# Fitting a minibinder to a bacterial SRPBCC domain protein

The surface we are looking at is made mostly of loops, with a short stretch of helix alongside. It belongs to a bacterial SRPBCC domain-containing protein, and it offers aromatic rings, several glycines and exposed backbone.

Here is the target: MTEQQADTDVRVEVGVEAPIERTFQVFTERVESWWPRAYRLGESAWVDVVIEPHEGGRWYERGQDGNDCDWGRVLVWDPPLRLVLSWQIGVTFAAQSDPGLASRVDLRFESDGPSRTNVTLVHSDFEKHGEGWESMRGGVAHEGGWPGILKAFAEVAATQ

And here is our 63-residue starting binder: MEAFEKLSPELQERVAELRETYGNLIVFILREDIEEGDYSEEERENLRAYLRETKEELERKYR

Predicted complex (target, then binder):
Amino acid sequence: MTEQQADTDVRVEVGVEAPIERTFQVFTERVESWWPRAYRLGESAWVDVVIEPHEGGRWYERGQDGNDCDWGRVLVWDPPLRLVLSWQIGVTFAAQSDPGLASRVDLRFESDGPSRTNVTLVHSDFEKHGEGWESMRGGVAHEGGWPGILKAFAEVAATQ
Amino acid sequence: MEAFEKLSPELQERVAELRETYGNLIVFILREDIEEGDYSEEERENLRAYLRETKEELERKYR
């Protein structure tokens, strides 16, 4: 049971050359500065990407056309230690609003000294997306998925 | 897929390289590459057709 869940989860770890509060702040308040622009879901280029700083908040992109495209919701808000987001992007990479079809992105921040933070991302519950969930997992596990996204994040956070 | 076969051999190789690097994320990467890349208008139209067919196949397969 536990081994099969671990086999299906995507786990990525990154070291960030910044204190834990700054690392959490850059992750949650500066998403537009490090999230790859190519990965927009909306019809137009986004001008902002927002994580609302509270449980139940939205995680979304705001397009140049004024339309928002929701990526998910904040499930846990525990700064500077933990952020959990629902992933409400379906297997065709289209946003959807049913939380019963969402996977889960769990971020944990752990201080590794006064100027360094370890960040662990675990993306789980892919099977809730339904048929084709393996394709979603494969995409975010690929080098251009979470590994590349978190590398970009770490580089921006280090330049605070 | 019919749109893939309309691509020049050079563009077929380009698309294959992007698929190897990005997997299913190619739908995002190619969208941006078409607009930013140094392509003729005919090349852009053929790449757009390929991208459209790829998105439609994904939607049909995994609705």

Every structure and outcome you will see is computed, with binding predicted from modelled interfaces rather than measured.

The binder's third helix lies across the target's Tyr39, Leu41, Phe93 and Gly139. Its second helix reaches target His142 and Gly144, and its fourth reaches Val91, Thr92, Gly132 and Ser135. In each round, a script makes replacements in the parent, the best design so far.

## I29N, L58I and E59F

Applied to the parent, I29N, L58I and E59F are predicted to be binding-neutral. Binder Phe59 adds target Phe93 to the old Thr92 contact, and binder Glu35 gains a salt bridge with target Arg40. But Asn29 only grazes target Tyr39, where isoleucine packed, and Ile58 makes no steady contact. Gains and losses may cancel, and we keep the parent.

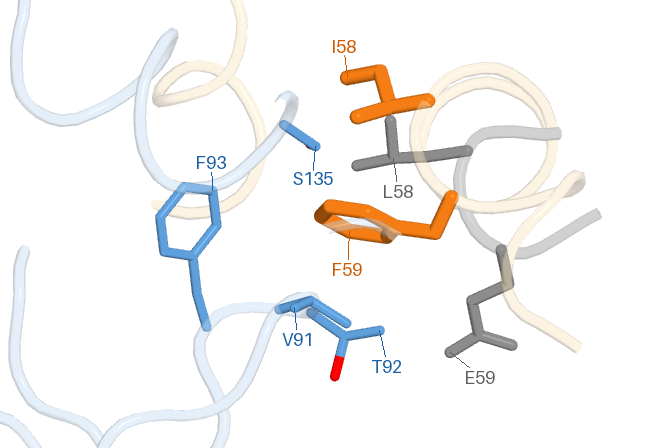
E59F and L58I near target Thr92 and Phe93, with the old binder laid onto the new pose; old side chains are gray, new ones orange and target residues blue. Dashes in these pictures mark polar contacts in a single prediction; the discussion ignores those that don't recur across predictions.

## T21V, L25F and Y62F

With T21V, L25F and Y62F, predicted binding moves neither up nor down. Binder Phe25 adds target Tyr39 and Val140 to leucine's contacts, and Phe62 keeps tyrosine's while adding Glu131. Val21, however, loses the backbone hydrogen bond to target His142, perhaps offsetting the extra packing. The parent stays.

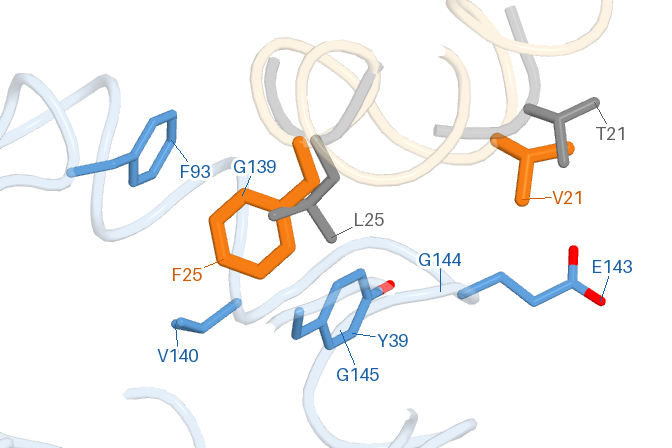
L25F and T21V beside target Tyr39, Phe93, Val140 and Gly144.

## N24L, R31K and E59L

Taken as a set, N24L, R31K and E59L appear to disfavor predicted binding. The variant has no reliable pose, so we reason from the parent, which we keep. Leucine cannot make binder Asn24's hydrogen bond to target Ser135. Lysine may also struggle to match Arg31, whose branched tip suits hydrogen bonding to the backbone of target Ala38 and Arg40.

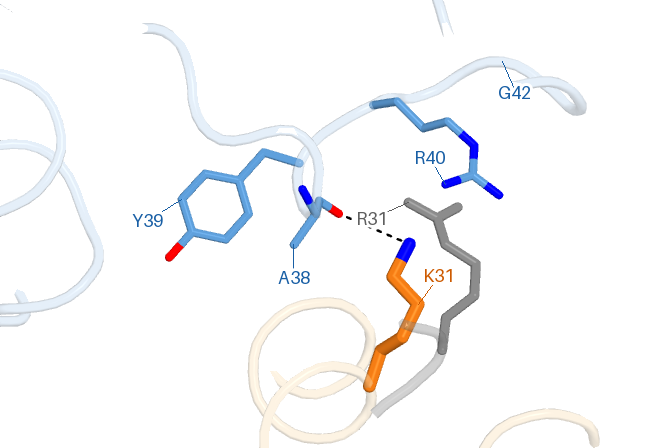
R31K beside target Ala38, Tyr39 and Arg40.

## N24S, F28Y and R31Y

Made in the parent, N24S, F28Y and R31Y are predicted to weaken binding. Again the pose is uncertain. Binder Phe28 packs against target Tyr39, Leu41 and Phe93, a greasy setting where a hydroxyl might find no partner. Both hydrogen-bonding neighbors change too, so we cannot assign blame.

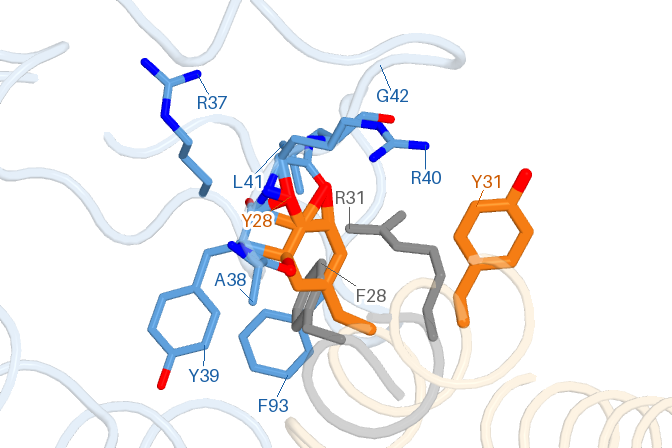
F28Y and R31Y among target Ala38, Tyr39, Arg40 and Phe93.

## E20Y, T21K and F28W

For E20Y, T21K and F28W, the predicted direction is downward, with no dependable pose. Binder Glu20 only brushes target His142, so it has little contact to lose. More plausibly, tryptophan crowds Phe28's site, or lysine disturbs Thr21's approach to His142.

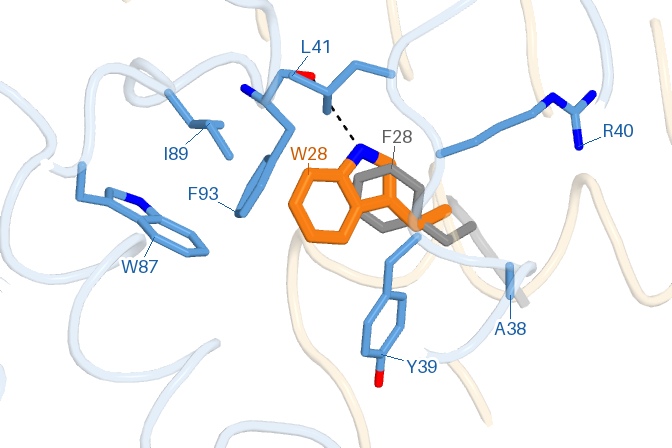
F28W among target Tyr39, Leu41, Trp87 and Phe93.

## T21S, N24D and E32I

Together, T21S, N24D and E32I appear to reduce predicted binding, and the model cannot place the variant securely. Aspartate puts a charge where binder Asn24 lies against target Phe93, which could be costly. Threonine's methyl group and Glu32's contact with target Ala38 are other possible losses.

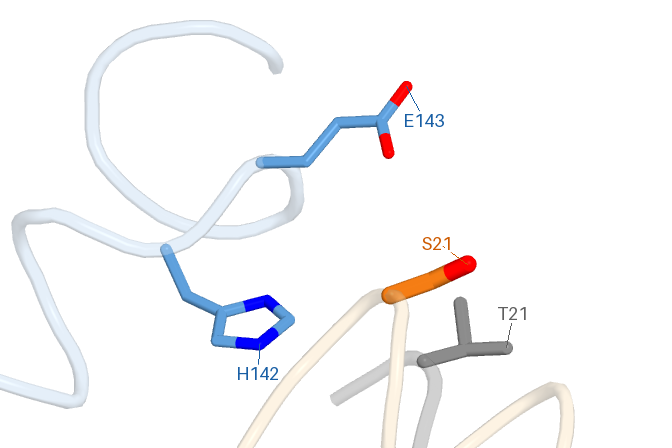
T21S beside target His142 and Glu143.

## E20D, L25A and F28Y

Applied to the parent, E20D, L25A and F28Y are expected to disfavor binding. No convincing pose emerges. Alanine probably leaves a gap where binder Leu25 covers target Phe93 and Gly139, while tyrosine adds polarity one helical turn away.

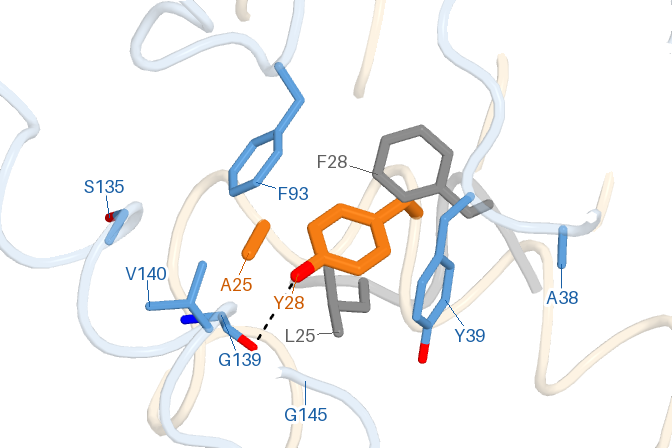
F28Y and L25A near target Tyr39, Phe93 and Gly139.

## G23S, F28W and Y62S

G23S, F28W and Y62S send predicted binding down and leave the pose unresolved. Serine is too small to reproduce binder Tyr62's packing on target Val91, Gly132 and Ser135. Losing Gly23 may also strain the binder's loop, so tryptophan is only one suspect.

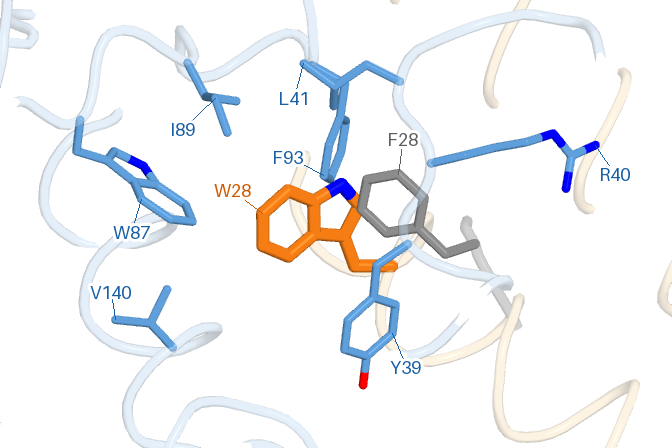
F28W beside target Tyr39, Leu41, Ile89 and Phe93.

## N24K, L25W and Y62M

As a group, N24K, L25W and Y62M appear binding-neutral in the prediction. Binder Trp25 extends to target Tyr39, Val140, Gly144 and Gly145, and hydrogen bonds to the backbone of Gly139. In exchange, Lys24 keeps its packing but loses the Ser135 hydrogen bond, Met62 has no steady contact, and binder Tyr22 leaves target Gly144. The larger ring may be covering those losses. We stay with the parent.

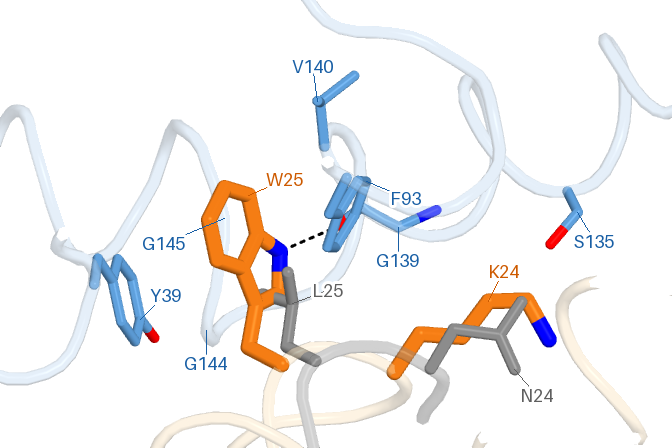
L25W and N24K near target Phe93, Ser135, Gly139 and Gly144.

## E20A, L25K and Y62S

Introduced into the parent, E20A, L25K and Y62S are predicted to impair binding. The pose is unreliable, but we can infer two problems: lysine brings a charge to binder Leu25's nonpolar site, and serine again removes Tyr62's ring.

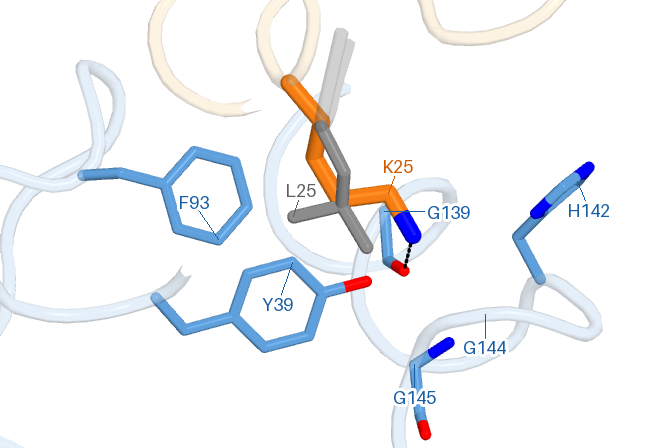
L25K near target Tyr39, Phe93 and Gly139.

## F28Y, L58Y and E59A

After F28Y, L58Y and E59A, computed binding falls, with no settled pose. Besides the hydroxyl at binder position 28, alanine trims the side chain that packs on target Thr92, and tyrosine adds bulk where Leu58 only skims that same residue. Any of these could matter.

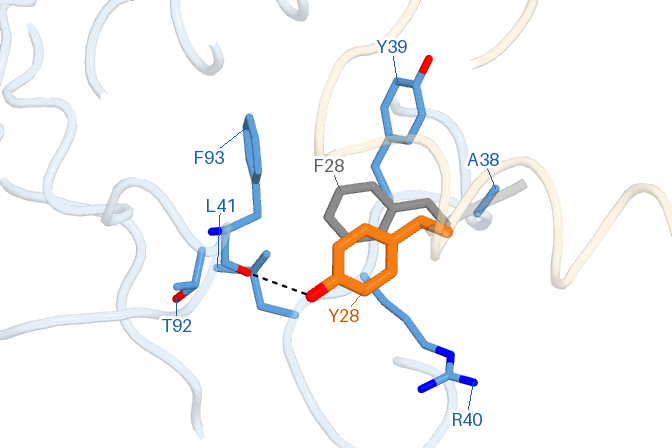
F28Y beside target Tyr39, Leu41 and Phe93.

## N24R, F28Y and L58Y

In combination, N24R, F28Y and L58Y appear unfavorable for predicted binding, and the placement is doubtful. Binder position 24 accepted lysine alongside other replacements, so positive charge alone is an unconvincing explanation. The two tyrosines are shared with the previous round.

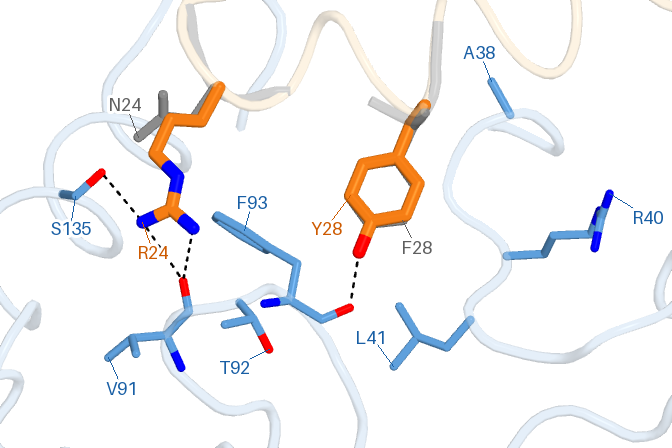
F28Y and N24R near target Leu41, Phe93 and Ser135.

## F28W, R31W and E32W

Applied to the parent, F28W, R31W and E32W are predicted to work against binding. We have no trustworthy pose. So much bulk may not fit against the target's Ala38 to Leu41 loop, and binder Arg31's hydrogen bonding is probably lost.

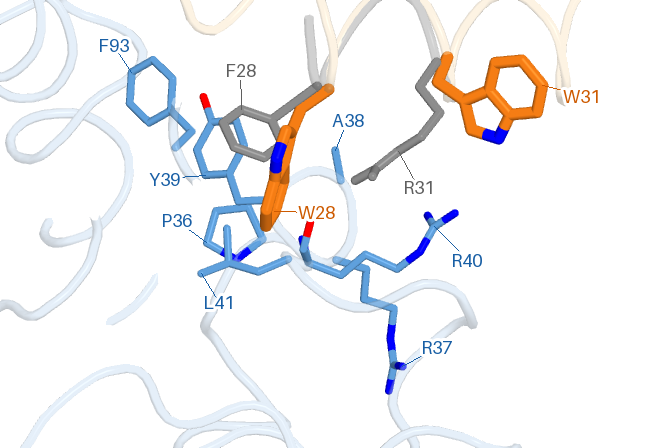
F28W and R31W near target Ala38, Tyr39 and Arg40, with the variant laid onto the earlier design's pose.

## F28Y, K61R and Y62L

For F28Y, K61R and Y62L, the prediction points to weaker binding and an uncertain pose. K61R conserves charge at a binder position that hardly reaches target Glu131. The new hydroxyl and the loss of Tyr62's ring seem likelier causes.

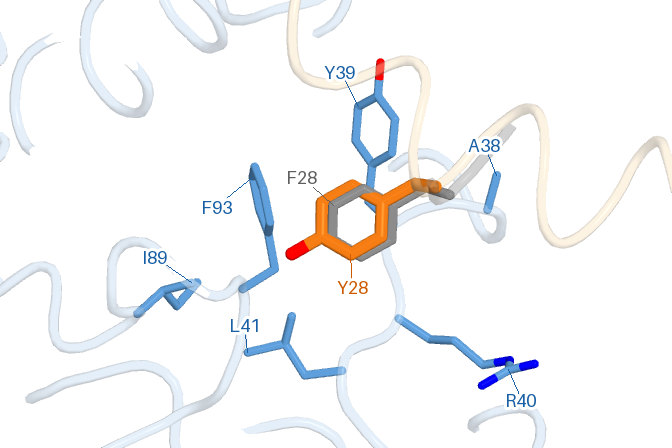
F28Y near target Tyr39, Leu41, Ile89 and Phe93.

## Y22E, F28Y and Y62F

Taken together, Y22E, F28Y and Y62F appear to lower predicted binding, again without a secure pose. Y62F was part of a neutral round, which shifts suspicion to F28Y or to losing binder Tyr22's packing on target Gly144. The starting design remains the parent.

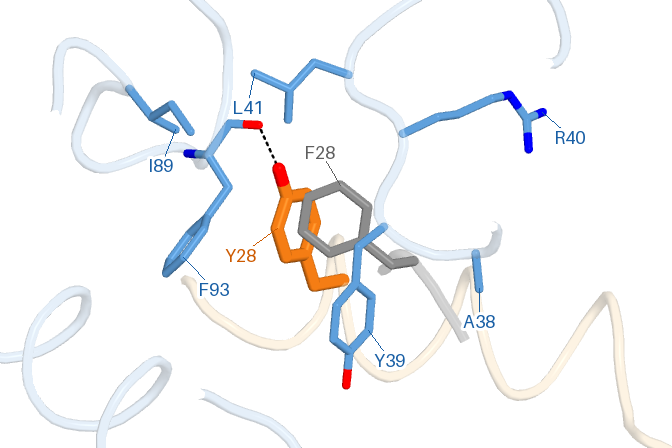
F28Y among target Ala38, Tyr39, Leu41 and Phe93.

## A16E, E32Y and K55R

Made in the parent, A16E, E32Y and K55R are predicted to favor binding. Binder Tyr32 packs on target Arg37 as well as Ala38. Binder Glu35 forms a salt bridge with target Arg40, and Leu58 packs on target Phe93, though each of these also appeared in a neutral round. Positions 16 and 55 make no steady contact before or after, so any contribution is presumably indirect. All three replacements go into the new parent.

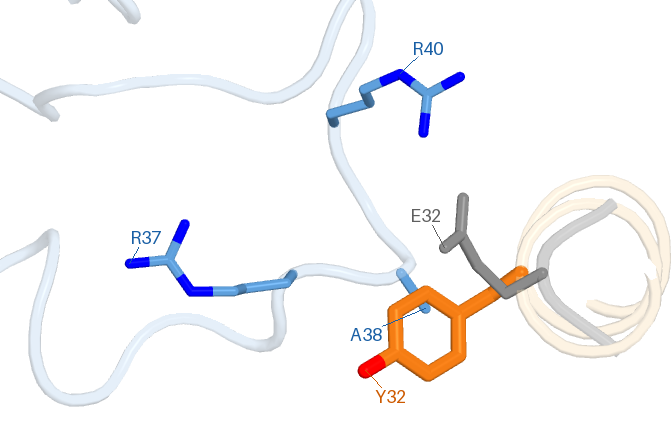
E32Y beside target Arg37, Ala38 and Arg40.

## L25F, Y32R and Y39F

With L25F, Y32R and Y39F, predicted binding moves sharply upward. Binder Phe25 keeps leucine's contacts with target Tyr39, Phe93 and Gly139, and adds Val140, Gly144 and Gly145. Glycines leave backbone exposed, which suits a flat ring. Binder Thr21 and Tyr22 now pack on target His142, and Tyr22 hydrogen bonds to Gly144's backbone.

Arg32 keeps only target Ala38, and the binder's fourth helix loses some packing. The binder's own residue 39 makes no steady contact as either tyrosine or phenylalanine. Phe25 is a tempting explanation, but L25F was also in a neutral round, so the credit belongs to the combination, which we keep.

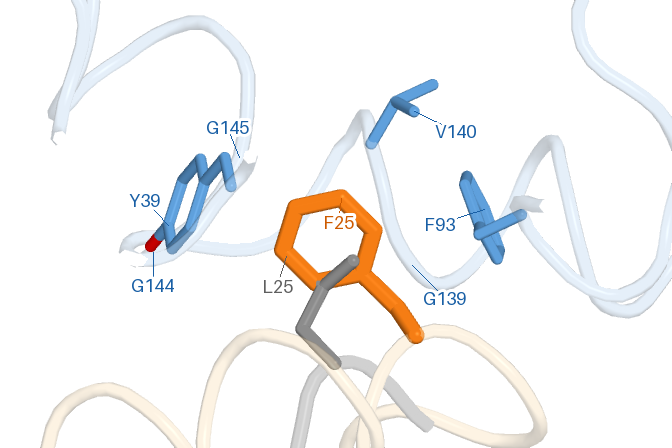
L25F among target Tyr39, Phe93, Gly139, Val140, Gly144 and Gly145.

## What this target wants

The best design carries A16E, L25F, E32R, Y39F and K55R. It is predicted to bind far better than the start, with a confidently modelled interface.

Here is its sequence: MEAFEKLSPELQERVEELRETYGNFIVFILRRDIEEGDFSEEERENLRAYLRETREELERKYR

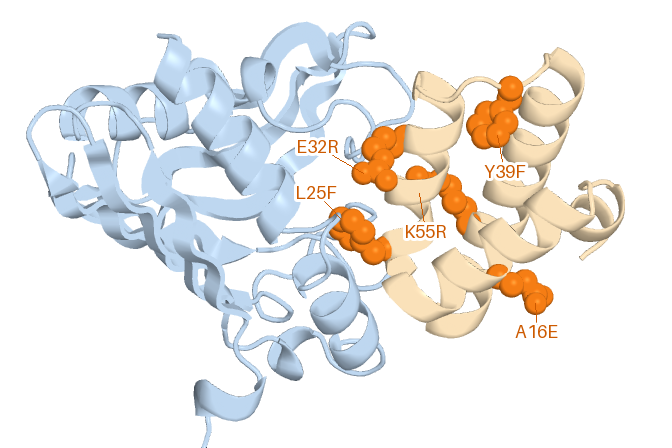
The whole final complex, with the target pale blue, the binder pale orange and side chains that differ from the start as orange spheres.

The predictions favor a nonpolar center on the binder's third helix: an aromatic ring at 25 spanning target Phe93 and the glycine-rich stretch, phenylalanine at 28 against target Tyr39, Leu41 and Phe93, and Ile29 alongside.

Around that center, they favor polar side chains with partners. Binder Asn24 hydrogen bonds to target Ser135 and the backbone of Val91. Arg31 bonds to the backbone of Ala38 and Arg40 despite the nearby positive charge, and Glu35 pairs with Arg40. At the edges, they favor keeping Thr21 and Tyr22 by target His142 and Gly144, and a ring at 62 over Val91 and Gly132.

They argue against tyrosine or tryptophan at 28, alanine or lysine at 25, and replacing Arg31. Every variant with one of those changes is predicted to bind worse, though each carries other replacements too, so these remain inferences.